User: The target is a bacterial Archease domain-containing protein: MSANIEPIDHDADAGFEITADSLPELFRAAALGMLDIILDRRKLESRTTRLVAVENESADLLLVDFLSEILSVVQGDRFGMFDIEMGEVTEKLAIAEVSGQRGIPMDAVKTEIKQVTYHQLKTEKNKTGQWVARVIFDL

The starting binder is a nanobody, numbered sequentially along its chain: DVQLQESGGGLVQAGGSLRLSCAASGSDFDFEISGWWRQAPGKEREFVARILSDGSTGLADSVKGRFTISIDSAENTLALQMNRLKPEDTAVYYCFAFDDSSYWGQGTQVTVSS

A model of the two together, with the target as the first chain:
Amino acid sequence: MSANIEPIDHDADAGFEITADSLPELFRAAALGMLDIILDRRKLESRTTRLVAVENESADLLLVDFLSEILSVVQGDRFGMFDIEMGEVTEKLAIAEVSGQRGIPMDAVKTEIKQVTYHQLKTEKNKTGQWVARVIFDL
Amino acid sequence: DVQLQESGGGLVQAGGSLRLSCAASGSDFDFEISGWWRQAPGKEREFVARILSDGSTGLADSVKGRFTISIDSAENTLALQMNRLKPEDTAVYYCFAFDDSSYWGQGTQVTVSS
């Protein structure tokens, strides 16, 4: 079970391409990759947990909703998210337990993401049966 | 506020069965998503099963064919029927519910002896 994540460097934007053996691995890698843009997770602790769950019509829209919900929990609720355990992930449903701490230390903040975009969005199964995704963030 | 309370845990021999229940205080058991996670000693919490408001269910691969999740309309509870239990199923089982907010129960211990 593995996932590979490759950063995409755009002028005012950030993003990834991800290849993973399964949807849960793809979603986890995308979320952790986004967290590493905005936080230094080494400066956080796992003291409490929350549930994150999203539903949508397709894997593309689902991934955007999932990442947007995590972004809202971190930046909106000021939750210092340390790690993510995926539950069930299908093309229409993602459930995860996120762990971290209430409050984000000033030295743990790296960058703010304005939003998860639909720009060049890709979430599909390739010919070798792996899941491939591309996500671009507006900084 | 909604409070979730699990019941039905205990000690059982391998191959046996248990039925867990989860009740919500201050609310009907009518959430968009509800289900169970579990945590074994020294391990991270792991997903077990969920049921959606439309009645559709999903289970972790490790429990498919052995566990069944349902809403008991008469009791207004969430239930997890656990059959053919294995020592590896030993864990604290946590009920969860989700709509606009997430809710967790306190957990109920299930111990499966060999």

Model: All structures and binding effects discussed here are computed, not measured.

User: The first variant is I33W/G58K. Binder Ile33, in CDR1, grazes target Ala53, Leu93 and Ile95, while Gly58, in CDR2, just reaches target Glu88. Keep or toss, binding-wise?

Model: Toss; predicted binding is far worse, and the nanobody no longer has a reliable placement. Both edits add bulk and may crowd the interface, but neither can be blamed individually.

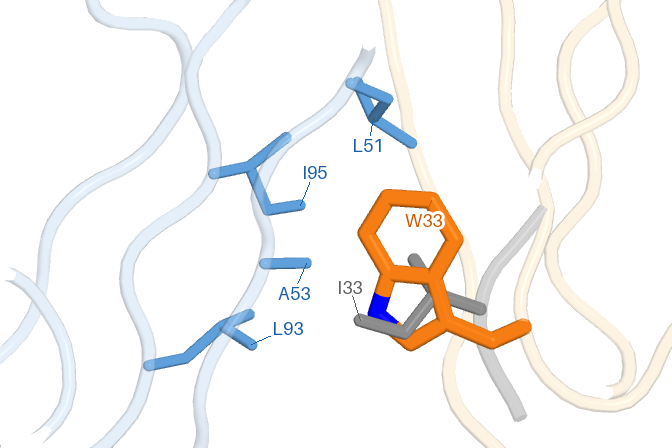
I33W is overlaid on the baseline pose near target Leu51, Ala53, Leu93 and Ile95, with the old side chain gray, the new one orange and target residues blue. These views use one predicted model apiece and draw its polar contacts as dashes; the description keeps to bonds found in a majority of the models.

User: Binder Leu52, in CDR2, lightly touches target Glu55 and Leu93. Would L52F help or hurt the interaction?

Model: Hurt, and badly, according to the prediction. No convincing binding arrangement emerges. A rigid aromatic ring may not fit where leucine does.

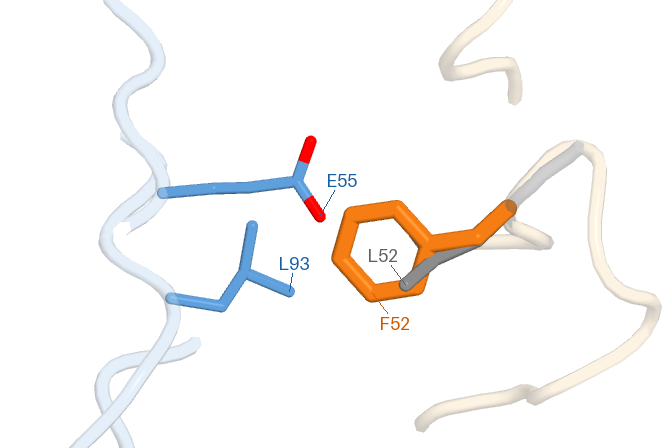
L52F is overlaid on the baseline pose beside target Glu55 and Leu93.

User: Binder Arg50, in CDR2, forms a salt bridge with target Glu88 and lies against Leu93 and Ile95. Is R50G likely to strengthen binding?

Model: No, it is expected to weaken it greatly, and the pose becomes uncertain. Glycine has no side chain, so the charge pairing and the nonpolar packing presumably disappear together.

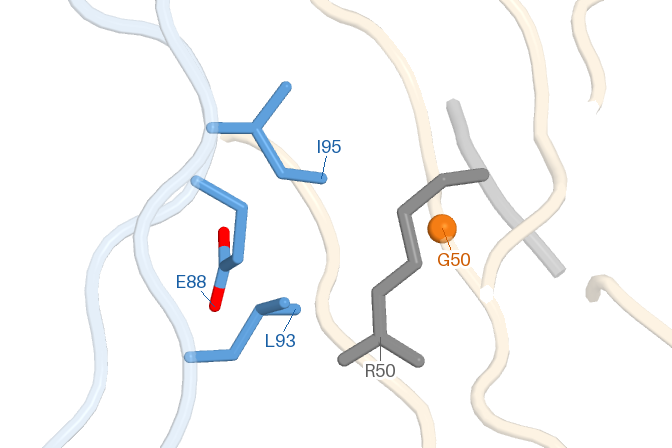
R50G is shown with target Glu88, Leu93 and Ile95.

User: G58P replaces the binder glycine that skims target Glu88. Does this variant bind more tightly than the baseline?

Model: No; modelled binding is far weaker, with no dependable pose. Proline restricts the backbone and removes its amide hydrogen, which could distort this part of CDR2.

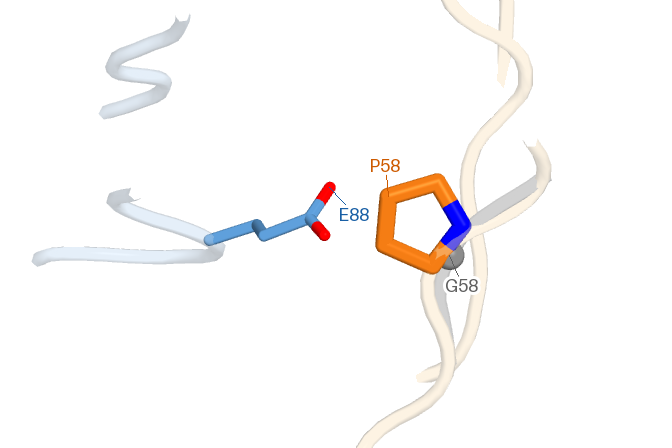
G58P is overlaid on the baseline pose next to target Glu88.

User: I33Y changes only the binder isoleucine beside target Ala53, Leu93 and Ile95. Keep or toss?

Model: Toss; computed binding worsens sharply, and where the nanobody sits is unclear. Isoleucine's light contact apparently does not mean there is room for an aromatic ring.

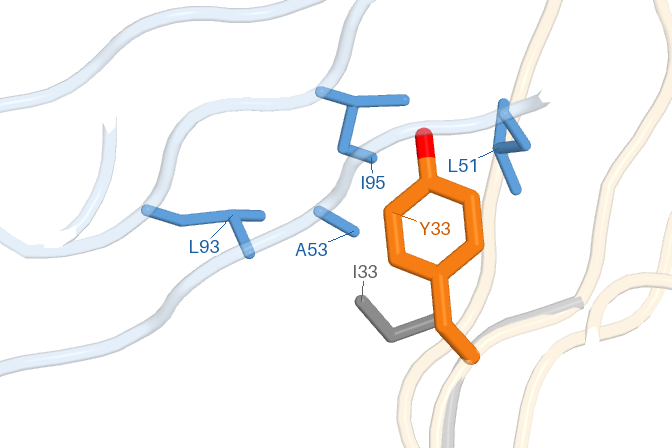
I33Y is overlaid on the baseline pose among target Leu51, Ala53, Leu93 and Ile95.

User: Binder Ser102, in CDR3, rests against target Leu51. Would S102D help or hurt?

Model: Help, the prediction says, so S102D enters the baseline. Asp102 packs against target Arg50 and Leu51 and hydrogen-bonds to the Leu51 backbone. That bond and a negative charge near the arginine plausibly outweigh the packing lost elsewhere, between binder Glu44 and target Glu85 and between binder Arg45 and target Glu97.

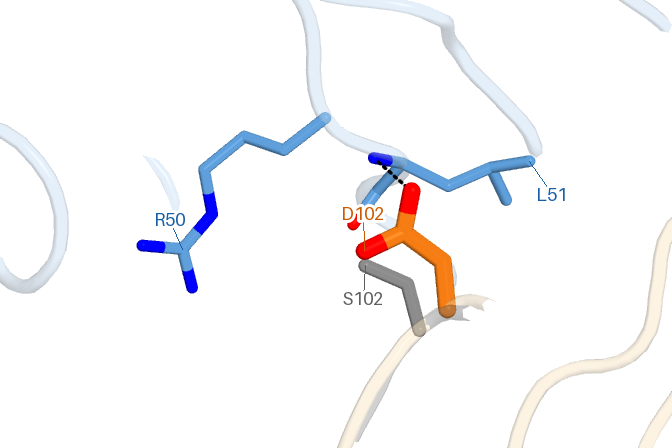
S102D is shown with target Arg50 and Leu51.

User: Is I33T, at the binder position bordering target Ala53, Leu93 and Ile95, likely to strengthen binding?

Model: No, predicted binding falls steeply, and no trustworthy pose remains. Threonine is branched like isoleucine but smaller, so crowding is an unlikely cause. Its hydroxyl probably suits these nonpolar neighbours poorly.

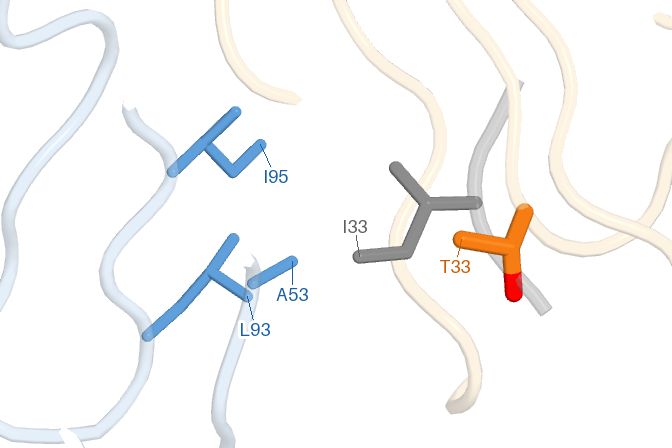
I33T is overlaid on the baseline pose near target Ala53, Leu93 and Ile95.

User: Binder Phe98, in CDR3, sits against target Leu51 and Ala53. Does the F98L variant bind more tightly than the baseline?

Model: No, predicted binding is essentially unchanged, so the baseline retains Phe98. Leu98 touches target Ala53 but not Leu51. Binder Arg50 also loses its packing against target Glu88, as does binder Asp102 against target Arg50. The aromatic ring appears dispensable here.

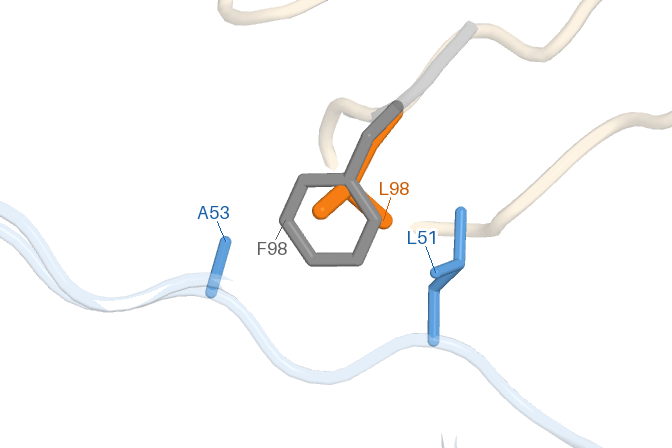
F98L is shown with target Leu51 and Ala53.

User: D102Y replaces the binder aspartate that contacts target Arg50 and Leu51 and bonds to the latter's backbone. Keep or toss?

Model: Toss; modelled binding is much worse. Tyr102 still packs against both residues and hydrogen-bonds to target Arg50, and binder Arg45 regains its packing with target Glu97. However, the backbone bond and the negative charge are gone, and those seem to matter more.

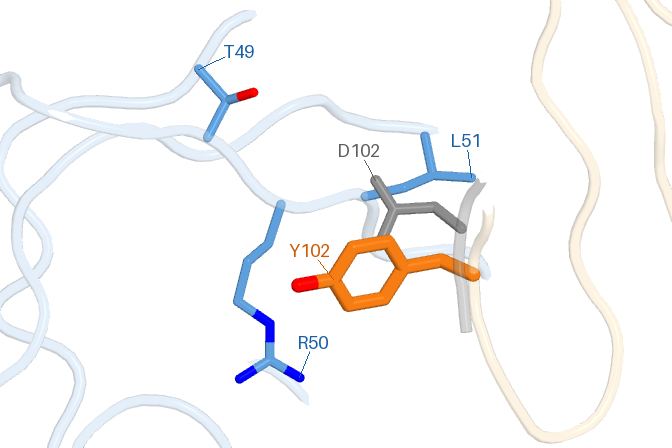
D102Y is shown with target Thr49, Arg50 and Leu51.

User: Binder Phe96, in CDR3, leans on target Leu51. Would F96V help or hurt?

Model: Hurt, by a wide predicted margin. Val96 makes no consistent target contact, and the nanobody shifts. Binder Ile33 settles against target Ala53, Val54 and Leu93, but framework Trp37 loses target Gly87 and Glu97, and framework Phe47 also loses Gly87. The large ring probably helps hold the whole binding face in position.

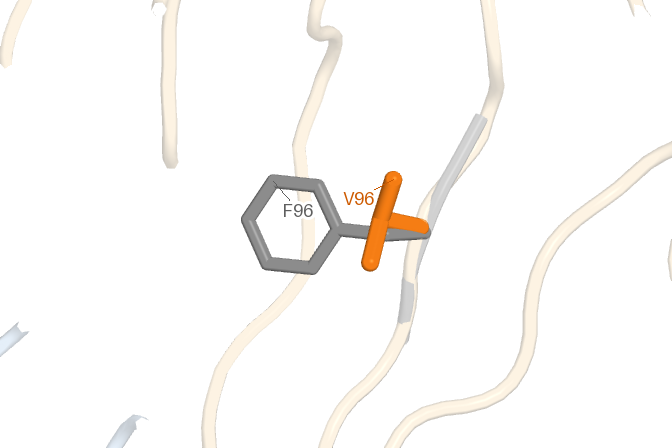
F96V is shown with the earlier binder overlaid on the new pose and no target residue close enough to draw.

User: I33M/G58D changes the binder isoleucine near target Ala53, Leu93 and Ile95, and the glycine near target Glu88. Is it likely to strengthen binding?

Model: No, it is expected to weaken it severely, leaving the complex poorly defined. Asp58 might repel target Glu88, or the longer methionine might fit badly; this variant cannot separate the two.

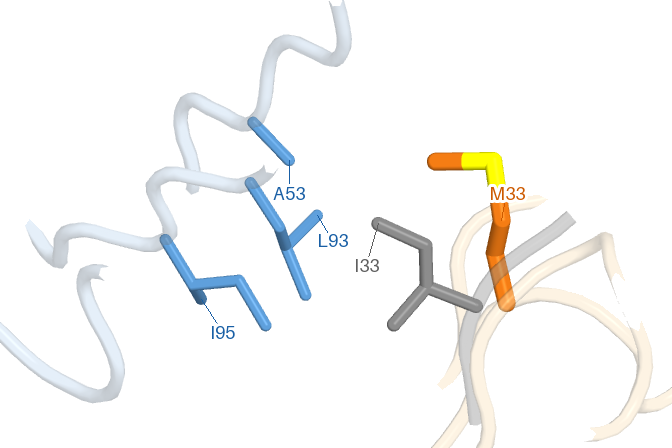
I33M is overlaid on the baseline pose beside target Ala53, Leu93 and Ile95.

User: D102F puts phenylalanine where the binder's aspartate meets target Arg50 and Leu51. Does it bind more tightly than the baseline?

Model: No; computed binding is far weaker, and the binder cannot be placed with confidence. As with tyrosine, a bulky neutral ring seems a poor substitute for a small acid beside the target's arginine.

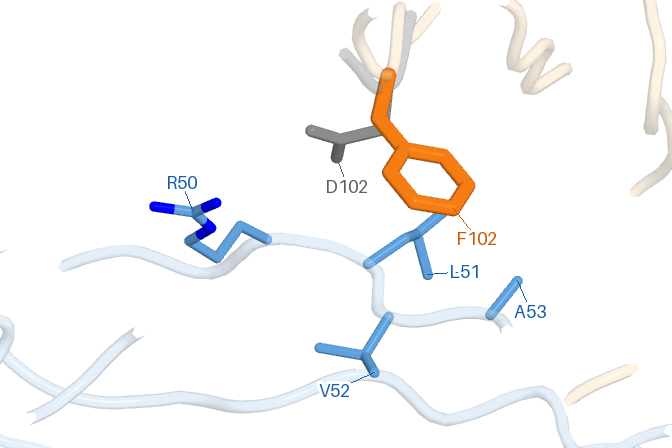
D102F is shown with target Arg50, Leu51, Val52 and Ala53.

User: Binder Glu32, in CDR1, has no stable target contact, though it lies near target Glu55 in the starting design. E32R: keep or toss?

Model: Keep; predicted binding improves, and E32R joins S102D in the baseline. Arg32 forms a salt bridge with target Glu55, although binder Arg50 loses its packing against target Glu88. Turning a possible repulsion into an attraction is the likely benefit.

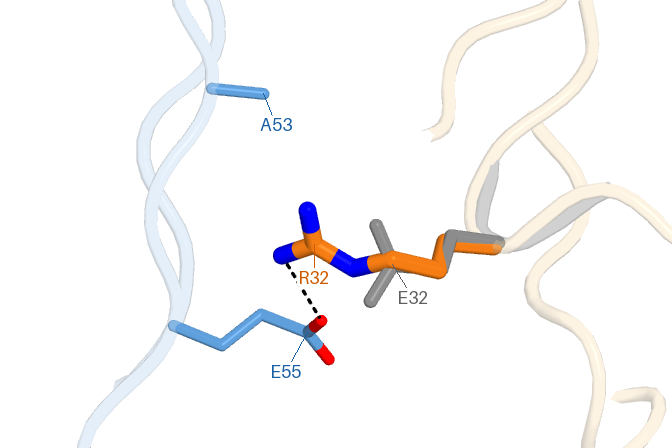
E32R is shown with target Ala53 and Glu55.

User: R50Y replaces the binder arginine that pairs with target Glu88 and covers Leu93 and Ile95. Would it help or hurt?

Model: Hurt; expected binding drops a long way. Tyr50 packs against all three residues but cannot form the salt bridge, and binder Trp37 loses contact with target Leu51. Together with R50G, this suggests that the position needs the positive charge and that packing alone is insufficient.

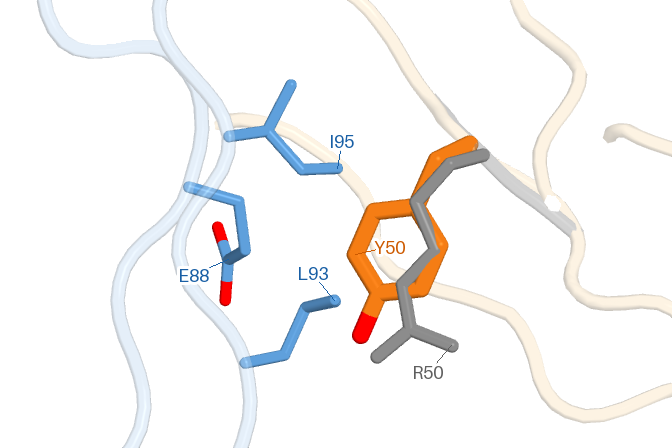
R50Y is shown with target Glu88, Leu93 and Ile95.

User: In this baseline, binder Ile33 rests on target Ile95, and Phe98 on target Leu51 and Ala53. Is I33V/F98I likely to strengthen binding?

Model: Yes, the prediction favors it, and both edits carry forward. Val33 only brushes target Ala53 and Ile95, while Ile98 packs against target Leu51. Binder Leu52 now rests on target Leu93, and Asp102 gains a salt bridge with target Arg50. Binder Arg32 trades its bridge with target Glu55 for a hydrogen bond to the Ala53 backbone. The smaller side chains may let their neighbours settle closer, but neither edit can take the credit alone.

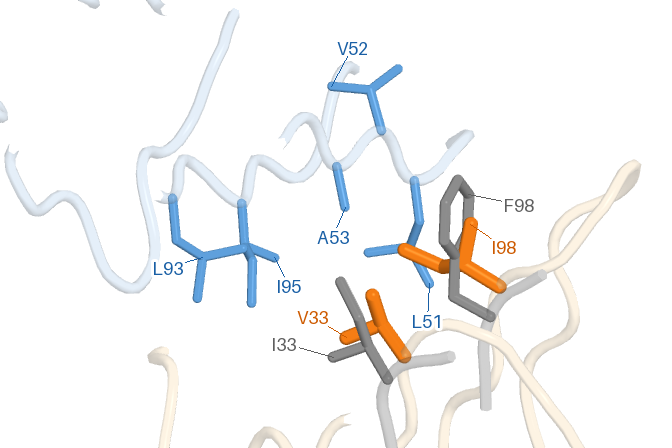
I33V/F98I is shown with target Leu51, Val52, Ala53, Leu93 and Ile95.

User: L52F/I98K changes the binder residues that touch target Leu93 and Leu51, respectively. Does this variant bind more tightly than the baseline?

Model: No; predicted binding is much weaker, without a credible pose. L52F is damaging by itself in the starting design and may be enough to explain this. A lysine charge against target Leu51 could add to the cost, but its effect is not isolated.

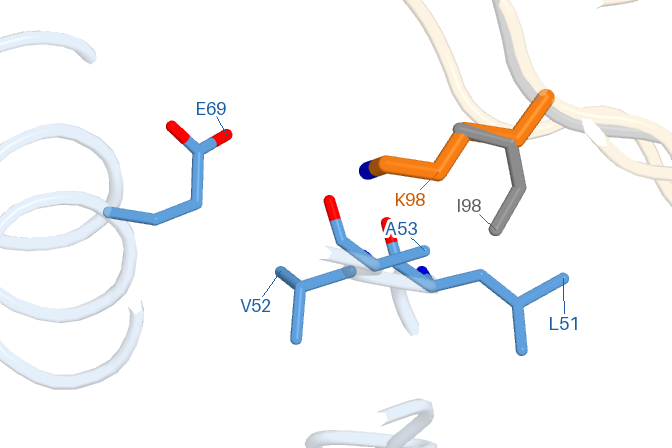
I98K is overlaid on the baseline pose near target Leu51, Val52, Ala53 and Glu69.

User: I98L swaps the binder isoleucine on target Leu51 for its isomer. Keep or toss?

Model: Toss; modelled binding worsens. Leu98 reaches both target Leu51 and Ala53, but other contacts go: binder Leu52's packing with target Leu93, Asp102's salt bridge with target Arg50, and Trp104's hydrogen bond to target Thr49. Isoleucine's branching close to the backbone may support the surrounding interface better.

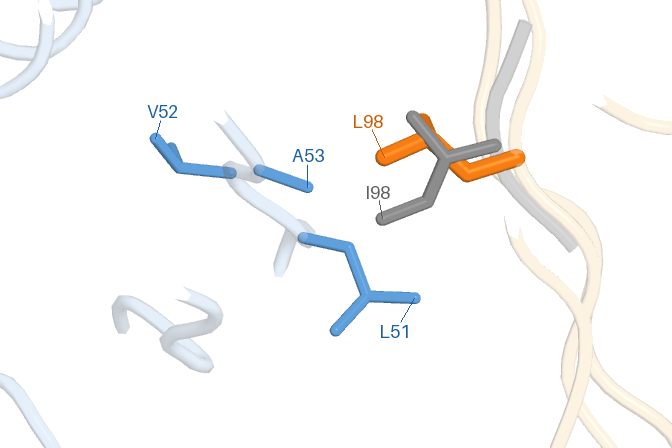
I98L is shown with target Leu51, Val52 and Ala53.

User: Binder Asp102 packs against target Arg50 and Leu51, with a salt bridge to the first and a hydrogen bond to the second's backbone. Would D102T help or hurt?

Model: Hurt, and heavily, in the prediction. Thr102 preserves the packing and backbone bond with target Leu51 but loses its hold on target Arg50. That points to the negative charge as an important part of aspartate's advantage.

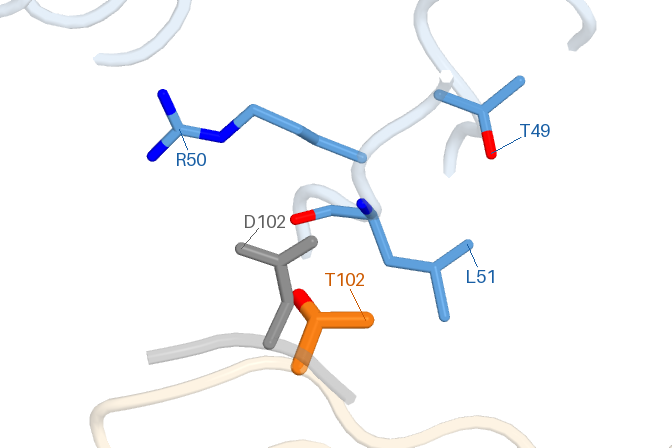
D102T is shown with target Thr49, Arg50 and Leu51.

User: Which design is best overall?

Model: The one carrying E32R/I33V/F98I/S102D, which has a confidently modelled interface and is predicted to bind far better than the start. Its sequence is: DVQLQESGGGLVQAGGSLRLSCAASGSDFDFRVSGWWRQAPGKEREFVARILSDGSTGLADSVKGRFTISIDSAENTLALQMNRLKPEDTAVYYCFAIDDSDYWGQGTQVTVSS

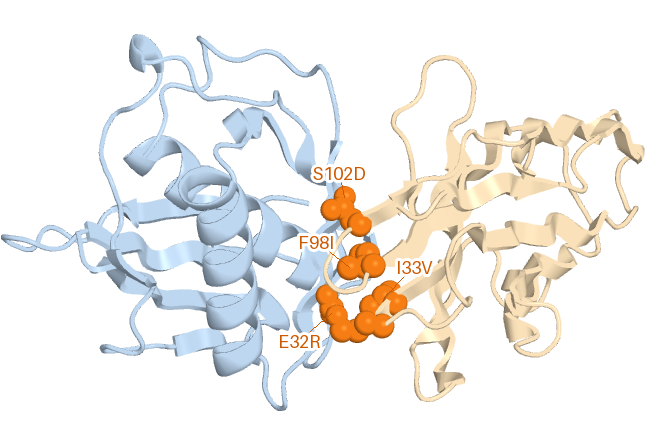
The whole final complex is shown with the target pale blue, the binder pale orange and the side chains that differ from the start as orange spheres.

User: What does this target want from a binder?

Model: The predictions favor nonpolar cover for the target's exposed strands, with matching charges around it. Binder Trp37, Phe96, Ile98 and Trp104 gather around target Leu51. Position 96 prefers its large ring to valine, whereas 98 does well with isoleucine. Near target Leu93 and Ile95, the preference is for leucine at binder position 52 and a compact, nonpolar valine or isoleucine at 33.

The favored charges are a binder arginine at 50 for target Glu88, an aspartate at 102 for target Arg50 and the Leu51 backbone, and an arginine at 32 near target Ala53 and Glu55. In the framework, Arg45 pairs with target Glu97 and Phe47 covers target Gly87 and Glu88, though no variant tests these residues or the two tryptophans.

The predictions argue against aromatic bulk at binder positions 33 and 52, polar threonine at 33, and neutral replacements at 50 or 102. They also favor leaving Gly58 alone, although only proline is tested there in isolation.